# Shaping a nanobody against a DUF302 protein

The target is a DUF302 domain-containing protein from Planococcaceae, or possibly one domain of it: MNTYIKETTKTRNEAIQAIEISLQQAKFGVLWNFDLSAKLEEKGVQPPAPYTVLEVCKPSIAANVLNESLLAGAFLPCKIVVYEEDEVIKIAMPLPTKLMEGFDNERILTEVKEAEQQLIRCIDQAAD

The starting nanobody is: EVQLVESGGGLVQAGGSLRLSCVASGITEDGFQMAWYRQPPGNERDWVATINIGGIHYADSVKGRFTVSRDNAKNTLYLQMNSLEPEDTATYYCWDWMSDIWGQGTLVTVSS

Here is the predicted structure of the unmutated complex.
């Protein structure tokens, strides 16, 4: 799987707060914060673990990608998940460069590689 | 076009309070993310607090002393600063995530 994963000793809620702070410092915004596990429980479906989905964006990068291909927008915004596995909290992100490599577009890959590198630093900072 | 104008800065003694305002124009009601930053004299601009859809987040140095609020009807972001310390002396800036626009800043000076 082409996903960046980092473990943390923080609780899920502490990790979510930490990632939102590191994203702010990198000028990424959080467009959506969804507690998937809580939603499943609300609907009477037992989730296997605590699980939160964040959708994050930097408007200039999103605009540049859309200018190259409107279809590439189907892979935006970037997703970061925070979940518990084996009693450890993990922060994970599908790599935008891997999600979009099929477009064979150097300009798209350049934009998403920069975002990916920034987001990896945000995840590392949040996990530390 | 987005324009941000900060006000409310001034001279205050340690332990005092000030309320800063950032009046925004051109930002939609859904203003997804706005922040306060500050630049101490001779130093880099430091993050203070952010309001977004996930709530309000504070830097450790101001948590418990500063409070962010927003009045969408007036397109105004506020920073209530209590228990001010000399280390809080800085020019305070408002920032809008969508536009990446900064205000001109308002100076806060905390005397001992």
């Amino acid at each position: 799987m082409n996903t960046y994963i980092k473990e943390t000793t923080k609780t899920r809620n502490e990790a979510i707060q930490a990632i939102e702070i590191s994203l702010q410092q990198a000028k990424f915004g959080v467009l959506w914060n969804f507690d998937l596990s809580a939603k499943l429980e609300e609907k009477g479906v037992q989730p296997p673990a605590p699980y939160t989905v964040l959708e994050v964006c930097k408007p200039s990068i999103a605009a540049n990608v859309l200018n190259e291909s409107l279809l590439a927008g189907a892979f935006l915004p970037c997703k970061i998940v925070v979940y518990e596995e084996d009693e450890v909290i993990k922060i994970a992100m599908p790599l935008p460069t891997k999600l979009m490599e099929g477009f064979d577009n150097e300009r798209i890959l350049t934009e998403v590689k920069e975002a990916e590198q920034q987001l990896i630093r945000c995840i590392d900072q949040a996990a530390d | 076009e987005v324009q941000l104008v900060e006000s409310g800065g001034g001279l205050v003694q340690a332990g005092g309070s000030l309320r800063l305002s950032c009046v925004a124009s051109g930002i939609t009601e859904d203003g997804f993310q706005m922040a306060w930053y500050r630049q101490p004299p001779g130093n880099e601009r430091d993050w203070v607090a952010t309001i977004n859809i996930g709530g309000i987040h504070y830097a450790d140095s101001v948590k418990g002393r500063f409070t962010v609020s927003r009045d969408n009807a007036k397109n105004t972001l506020y920073l209530q600063m209590n228990s001010l310390e000399p280390e809080d002396t800085a020019t305070y800036y408002c920032w809008d995530w969508m536009s990446d626009i900064w205000g001109q800043g308002t100076l806060v000076t905390v005397s001992s």

Residues are numbered sequentially along each chain, without an antibody numbering scheme. The site on the target combines a helical face around Glu20, Ile21 and Gln24, a loop holding Lys27 and Phe28, the strand that begins at Gly29, and a neighboring patch around Cys57 and Pro59. The nanobody meets it with all three of its CDR loops and some framework residues.

All structures and effects described here are computed, and none is measured. Every swap is made in the binder, and each variant is compared with the current lead, the best design up to that point.

## 1. Positions 58 and 97

The first variant puts valine in place of Tyr58 and leucine in place of Trp97. Tyr58, in CDR2, only grazes the target's Ile21. Trp97, in CDR3, lies against the target's Phe28, Gly29, Leu31, Cys57 and Pro59 and hydrogen-bonds to the backbone of Lys27 and Cys57.

The pair is predicted to be harmful, and no reliable pose emerges. Losing the well-connected tryptophan is the likelier cause, though this variant cannot separate the swaps.

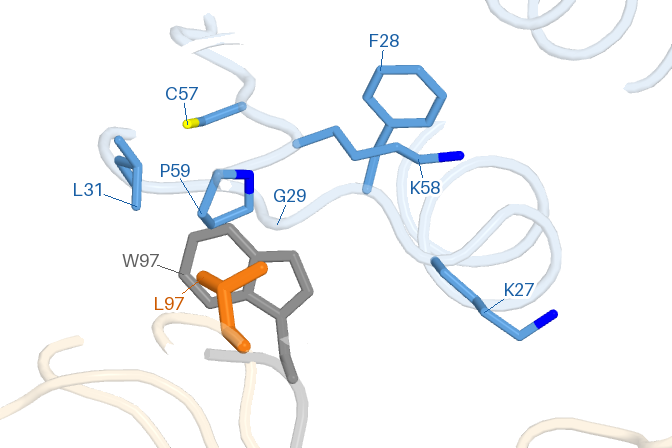
Leucine in place of Trp97 near target Lys27, Phe28, Leu31 and Pro59, with the old side chain gray, the new one orange and target residues blue. Only one of the repeated predictions is pictured each time, with dashes for its possible hydrogen bonds; the discussion ignores those that don't recur across predictions.

## 2. Position 97

Next comes isoleucine in place of Trp97, the residue that spans the target's loop, strand and Pro59 patch.

This swap alone is predicted to be harmful, leaving the binder's placement uncertain. Isoleucine is hydrophobic, but it probably cannot cover the surface that a flat double ring does, and its side chain offers no hydrogen bond.

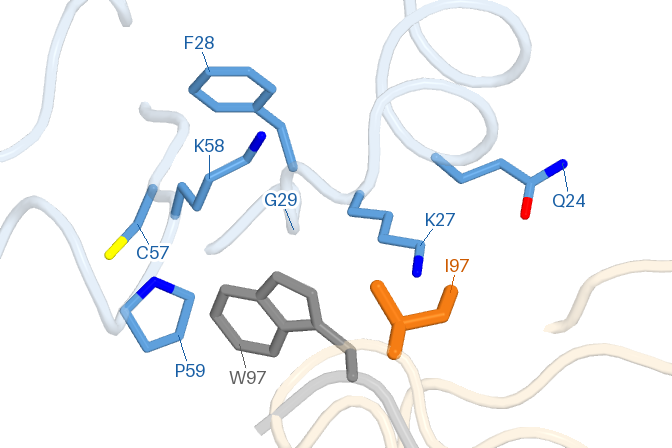
Isoleucine in place of Trp97, beside target Lys27, Phe28, Cys57 and Pro59.

## 3. Position 97

Tyrosine in place of Trp97 sets a different aromatic against the same patch around the target's Phe28 and Gly29.

It too is predicted to be harmful, again without a trustworthy pose. Aromatic character seems insufficient: tyrosine's ring is smaller, and its hydrogen-bond donor points in a different direction.

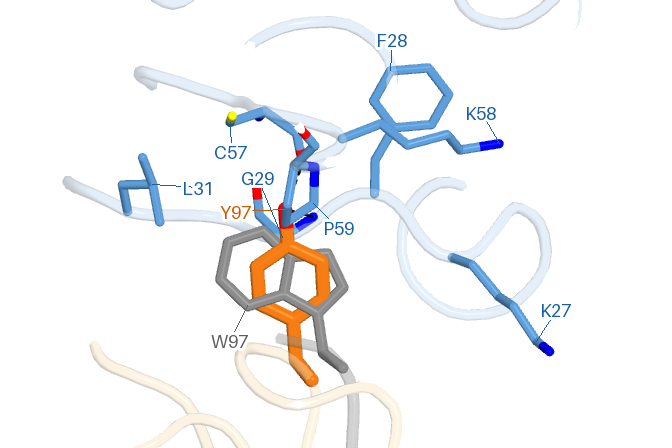
Tyrosine in place of Trp97, beside target Phe28, Gly29, Leu31 and Pro59.

## 4. Positions 57 and 97

This variant has serine in place of His57 and methionine in place of Trp97. His57, in CDR2, rests on the target's Glu20 and hydrogen-bonds to it, while Trp97 covers the Phe28 patch.

The combination is predicted to be harmful, and the complex has no well-defined arrangement. Both swaps remove a ring from the interface, so either could contribute.

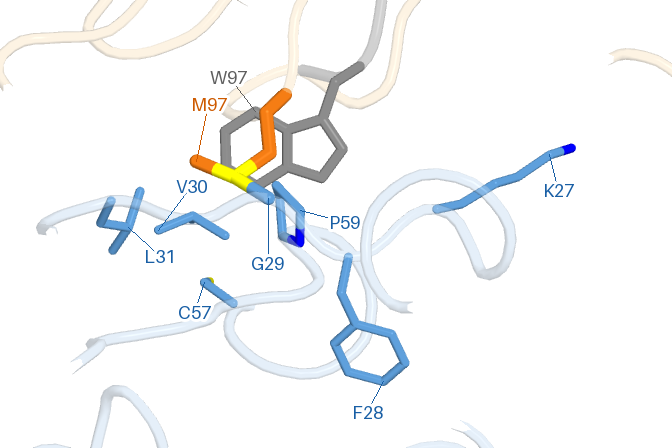
Methionine in place of Trp97, beside target Phe28, Gly29, Leu31 and Cys57.

## 5. Positions 50 and 97

Here asparagine goes in place of Thr50, which touches and hydrogen-bonds to the target's Gln24, and lysine goes in place of Trp97 on the Phe28 patch.

Together they are predicted to be harmful, with no dependable pose. A charged, flexible lysine plausibly suits this largely nonpolar patch poorly, especially near the target's Lys27. The asparagine's own effect is unknown.

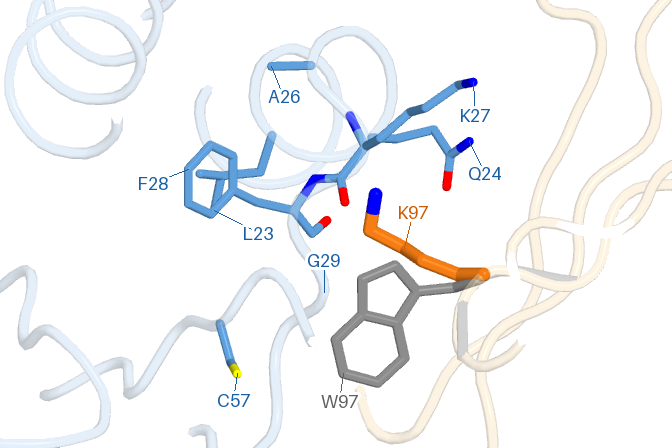
Lysine in place of Trp97, laid onto the earlier design's pose near target Lys27, Phe28 and Cys57.

## 6. Position 98

Leucine in place of Met98 changes a CDR3 residue that leans on the target's Pro59.

The swap is predicted to be harmless but brings no gain, so the lead keeps methionine. Leucine makes the same contact, suggesting that either medium-sized hydrophobic side chain can serve.

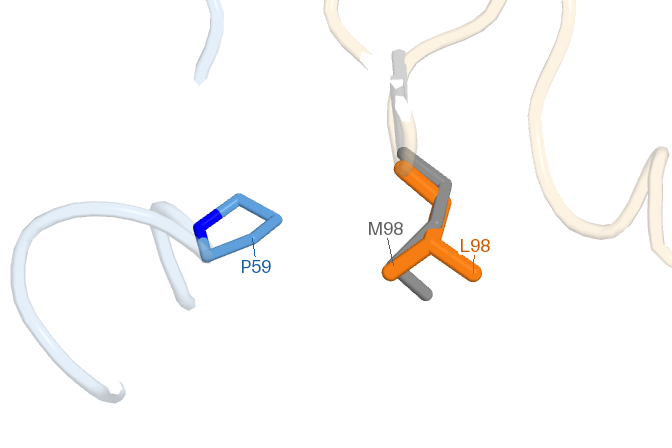
Leucine in place of Met98, beside target Pro59.

## 7. Position 95

Glutamine in place of Trp95 alters the CDR3 residue that lies along the target's Lys27.

The change is predicted to be harmful, and the pose becomes unreliable. An aromatic face can shelter lysine's long carbon chain and attract its charge, which glutamine probably does less well. The tryptophan may also brace CDR3.

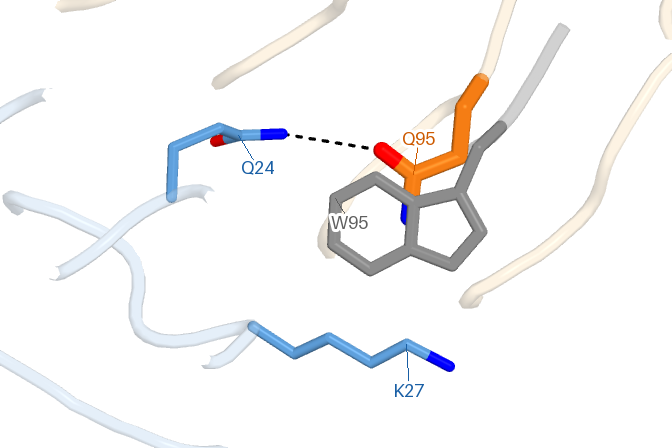
Glutamine in place of Trp95, near target Gln24 and Lys27.

## 8. Position 50

Glycine in place of Thr50 removes a CDR2 side chain that presses on the target's Gln24 and hydrogen-bonds to it.

This is predicted to be helpful, and the variant becomes the current lead. Gly50 hardly reaches Gln24, but its neighbors take over. The binder's Ala35 now touches Gln24, and framework Trp47 hydrogen-bonds to it while also contacting the target's Gln25. The binder's Gln33 and Tyr37 lose their side-chain bonds to Gln24, and Gln33 loses its bond to the target's Phe28 backbone. The freed space probably lets the helix settle more comfortably against the framework.

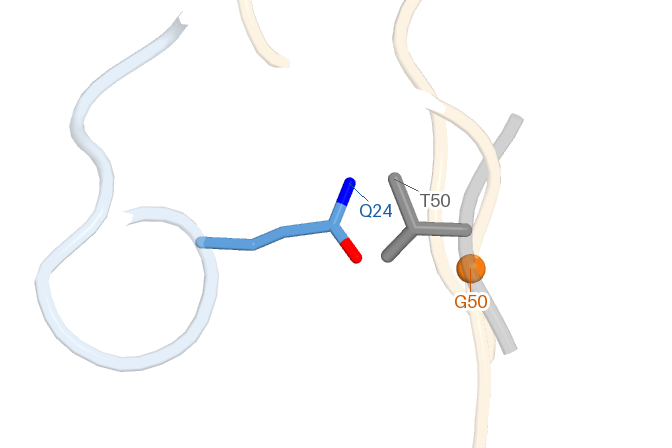
Glycine in place of Thr50, beside target Gln24.

## 9. Position 50

Proline in place of Gly50 changes a residue that now only brushes the target's Gln24.

It is predicted to be severely harmful, with no credible pose. Proline refills the space and lacks the backbone NH used in strand pairing, so it may both crowd the target and distort the binder.

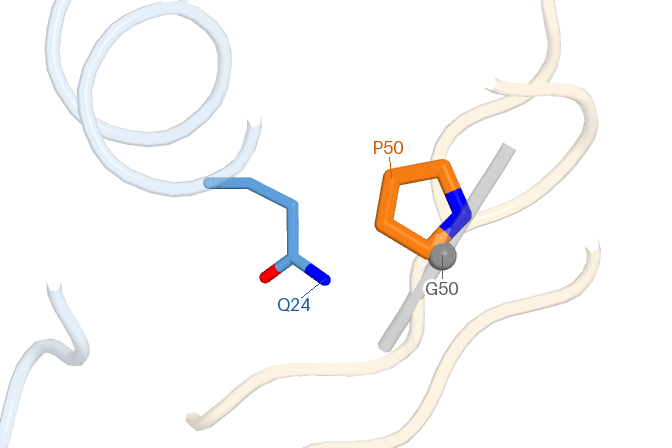
Proline in place of Gly50, beside target Gln24.

## 10. Positions 53 and 54

This variant carries aspartate in place of Ile53 and tyrosine in place of Gly54, both in CDR2. Ile53 rests on the target's Val30, and Gly54 just skims its Glu20.

The pair is predicted to be helpful, and both swaps enter the lead. Asp53 has no lasting contact, whereas Tyr54 lies on the target's Val30, Trp32 and Asn33 and hydrogen-bonds to the Asn33 backbone. The binder's Asn52 gains a bond to Glu20 and His57 reaches the target's Gln17, while Ala35, Tyr37 and Ile51 give up interactions with Gln24. Wider coverage of the strand is a plausible reason for the gain, although the swaps are not tested separately here.

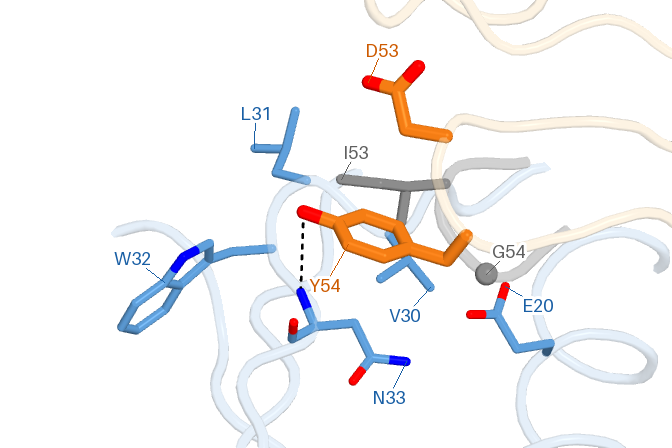
Aspartate in place of Ile53 and tyrosine in place of Gly54, near target Val30, Trp32 and Asn33.

## 11. Position 57

Tyrosine in place of His57 changes the ring that now sits on the target's Gln17, Glu20 and Ile21.

Predicted to be helpful, this swap joins the lead. Tyrosine touches the same residues, so new partners do not explain the gain. Its larger ring may simply cover the helix better.

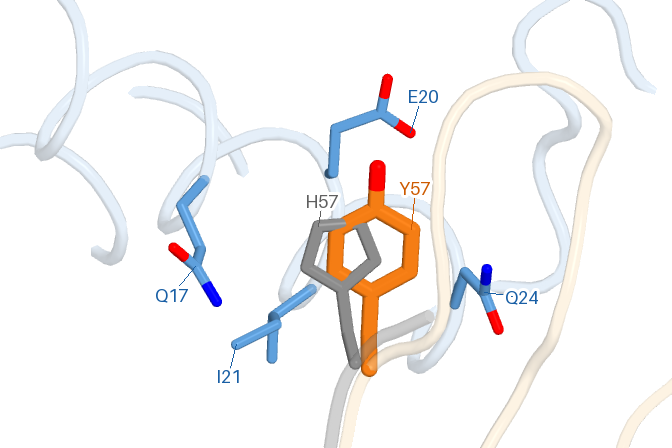
Tyrosine in place of His57, against target Gln17, Glu20 and Ile21.

## 12. Position 50

Threonine in place of Gly50, which has little contact with the target's Gln24, restores the starting residue.

The reversal is predicted to be very harmful. Thr50 again touches and hydrogen-bonds to Gln24, and the binder's Gln33 regains its bond there, but Trp47 loses its own. Added hydrogen bonds need not improve a design: Gln24 seems better accommodated with open space beside it and Trp47 as its partner.

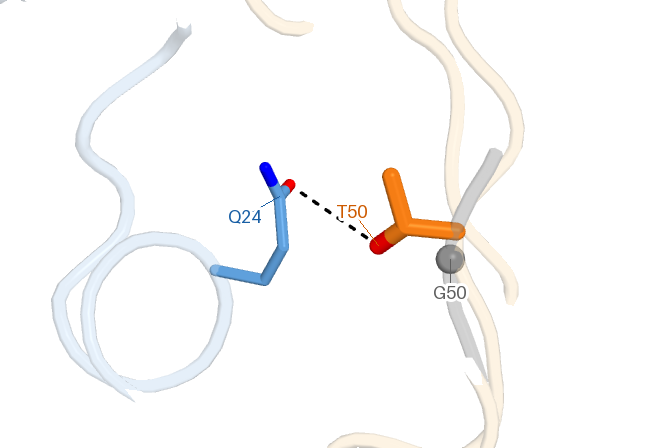
Threonine in place of Gly50, beside target Gln24.

## 13. Positions 29 and 32

In CDR1, valine goes in place of Glu29 and tyrosine in place of Phe32. Neither old residue touches the target consistently.

The two together are predicted to be helpful and are carried forward. Tyr32 reaches the target's Leu31, Val29 still has no regular contact, and Trp97 loses its bond to the target's Cys57 backbone. The added packing may account for the gain, but an indirect effect of valine on the loop cannot be excluded.

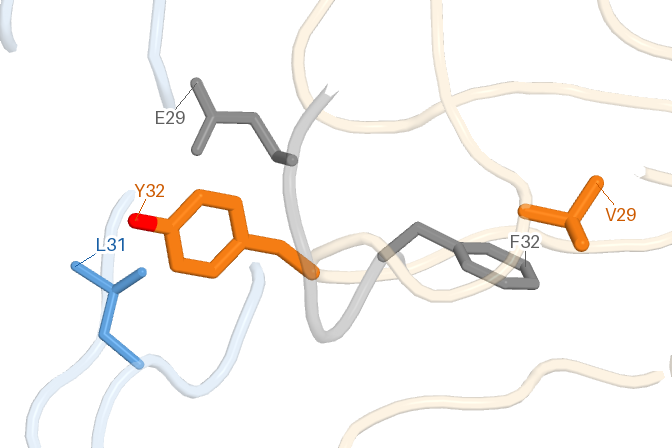
Valine in place of Glu29 and tyrosine in place of Phe32, with target Leu31.

## 14. Position 58

Methionine in place of Tyr58 changes a residue at the fringe of the target's Ile21.

The swap is predicted to be harmless, and the lead stays as it is. Methionine is just as marginal to the interface, which probably explains the indifference.

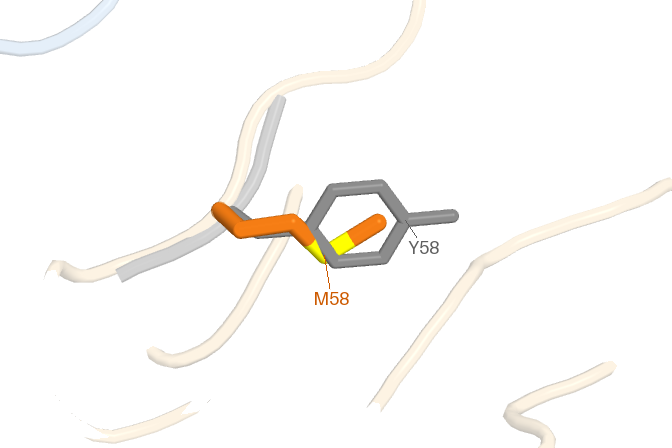
Methionine in place of Tyr58, with no target residue close enough to draw.

## 15. Positions 97 and 98

Leucine in place of Trp97 and tryptophan in place of Met98 shift the large ring along CDR3. Trp97 covers the target's Phe28 patch and bonds to the Lys27 backbone, while Met98 touches Pro59.

This exchange is predicted to be harmful. Leu97 touches Lys27, Phe28 and Pro59 but loses the hydrogen bond and the contacts with Gly29, Leu31 and Cys57. Trp98 reaches Leu31 and Pro59. The binder's Tyr32 leaves Leu31, and its Gln33 trades packing on Gln24 for a bond to the Val30 backbone. A tryptophan next door apparently cannot stand in for Trp97.

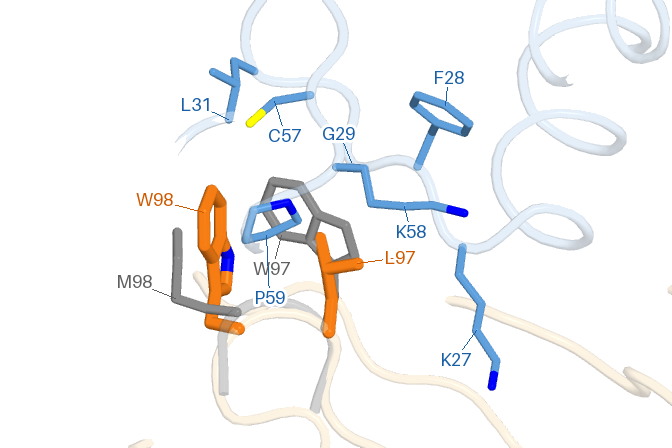
Leucine in place of Trp97 and tryptophan in place of Met98, near target Phe28, Leu31 and Pro59.

## 16. Positions 50 and 51

This variant has arginine in place of Gly50 and leucine in place of Ile51. Both old residues make only glancing contact with the target's Gln24.

The outcome is predicted to be strongly harmful. Arg50 nevertheless forms a salt bridge with the target's Glu20, packs against Glu20 and Gln24, and hydrogen-bonds to Gln24 and the backbone of Glu20 and Phe28. The binder's Tyr37 gains a bond to Gln24 and its Asp100 pairs with Lys27. However, Trp47 leaves Gln25, and the binder's Gln33 loses its hold on Gln24 and Phe28. Crowding and the cost of burying a charge may outweigh the new bonds, though Leu51, which makes no stable contact, could share the blame.

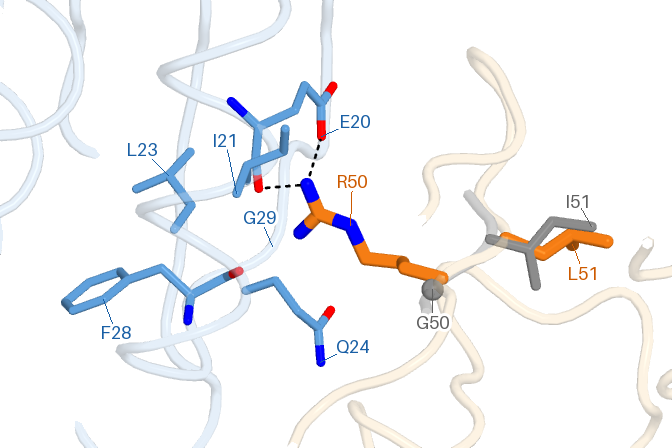
Arginine in place of Gly50 and leucine in place of Ile51, near target Glu20, Gln24 and Phe28.

## 17. Position 54

Glutamate in place of Tyr54 replaces the ring lying across the target's Val30, Trp32 and Asn33.

The swap is predicted to be harmful. Glu54 touches only Asn33 and makes no backbone hydrogen bond. This isolates tyrosine's value over glutamate and suggests that the strand prefers a broad, mostly nonpolar partner.

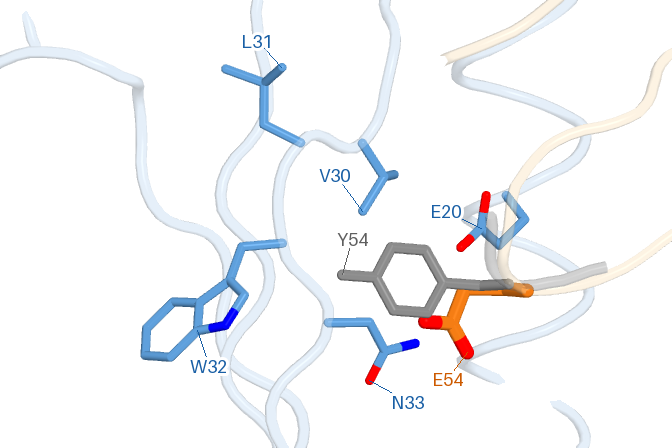
Glutamate in place of Tyr54, near target Val30, Trp32 and Asn33.

## 18. Position 58

Valine in place of Tyr58, which scarcely meets the target's Ile21, is now tried alone.

It is predicted to be harmless, with no advantage, so tyrosine stays. Valine is equally peripheral. This points to the Trp97 swap as the problem in variant 1, although the surrounding design has since changed.

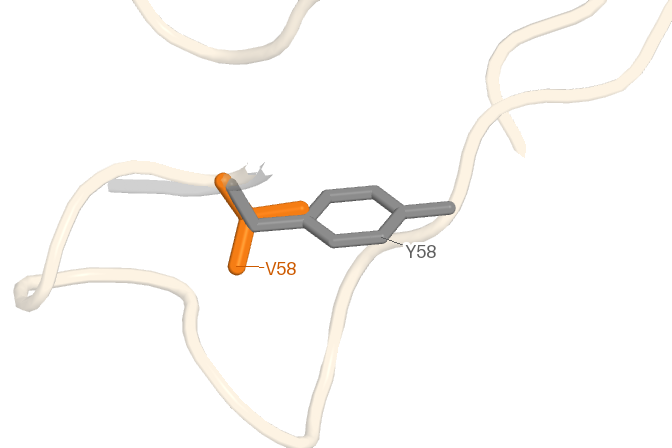
Valine in place of Tyr58, with no target residue close enough to draw.

## The resulting design

The best design is variant 13: EVQLVESGGGLVQAGGSLRLSCVASGITVDGYQMAWYRQPPGNERDWVAGINDYGIYYADSVKGRFTVSRDNAKNTLYLQMNSLEPEDTATYYCWDWMSDIWGQGTLVTVSS

It carries Val29, Tyr32, Gly50, Asp53, Tyr54 and Tyr57. It is predicted to be far better than the start, and its interface is modelled with confidence.

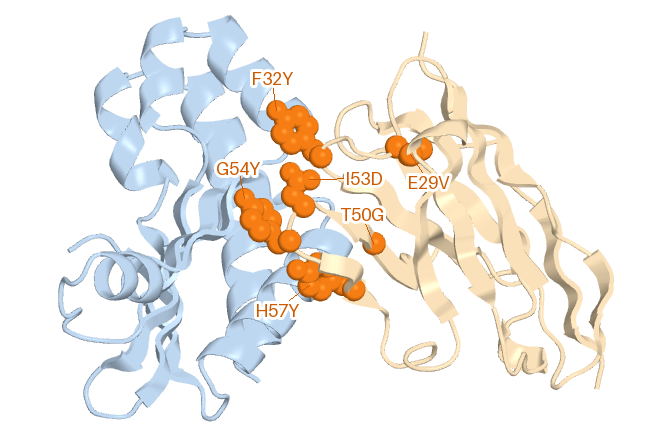
The final complex, with the target pale blue, the binder pale orange and side chains that differ from the start as orange spheres.

## What this target wants

The predictions favor aromatic side chains spread over the site. In CDR3, Trp97 covers the target's Phe28, Gly29, Leu31, Cys57 and Pro59 and bonds to the Lys27 backbone, while Trp95 lies along Lys27. In CDR2, Tyr54 covers the strand and Tyr57 the helix. The binder's Tyr32 adds contact with Leu31, though its benefit is seen only together with Val29.

Around the target's Gln24, the models favor room: glycine at binder position 50, with Trp47 and Gln33 making the contacts. The binder's Asn52 supplies a hydrogen bond to Glu20. Position 98 accepts methionine or leucine, and position 58 tolerates tyrosine, methionine or valine.

The predictions argue against replacing either CDR3 tryptophan, putting glutamate at position 54, or filling the space at position 50, even with a side chain that adds hydrogen bonds.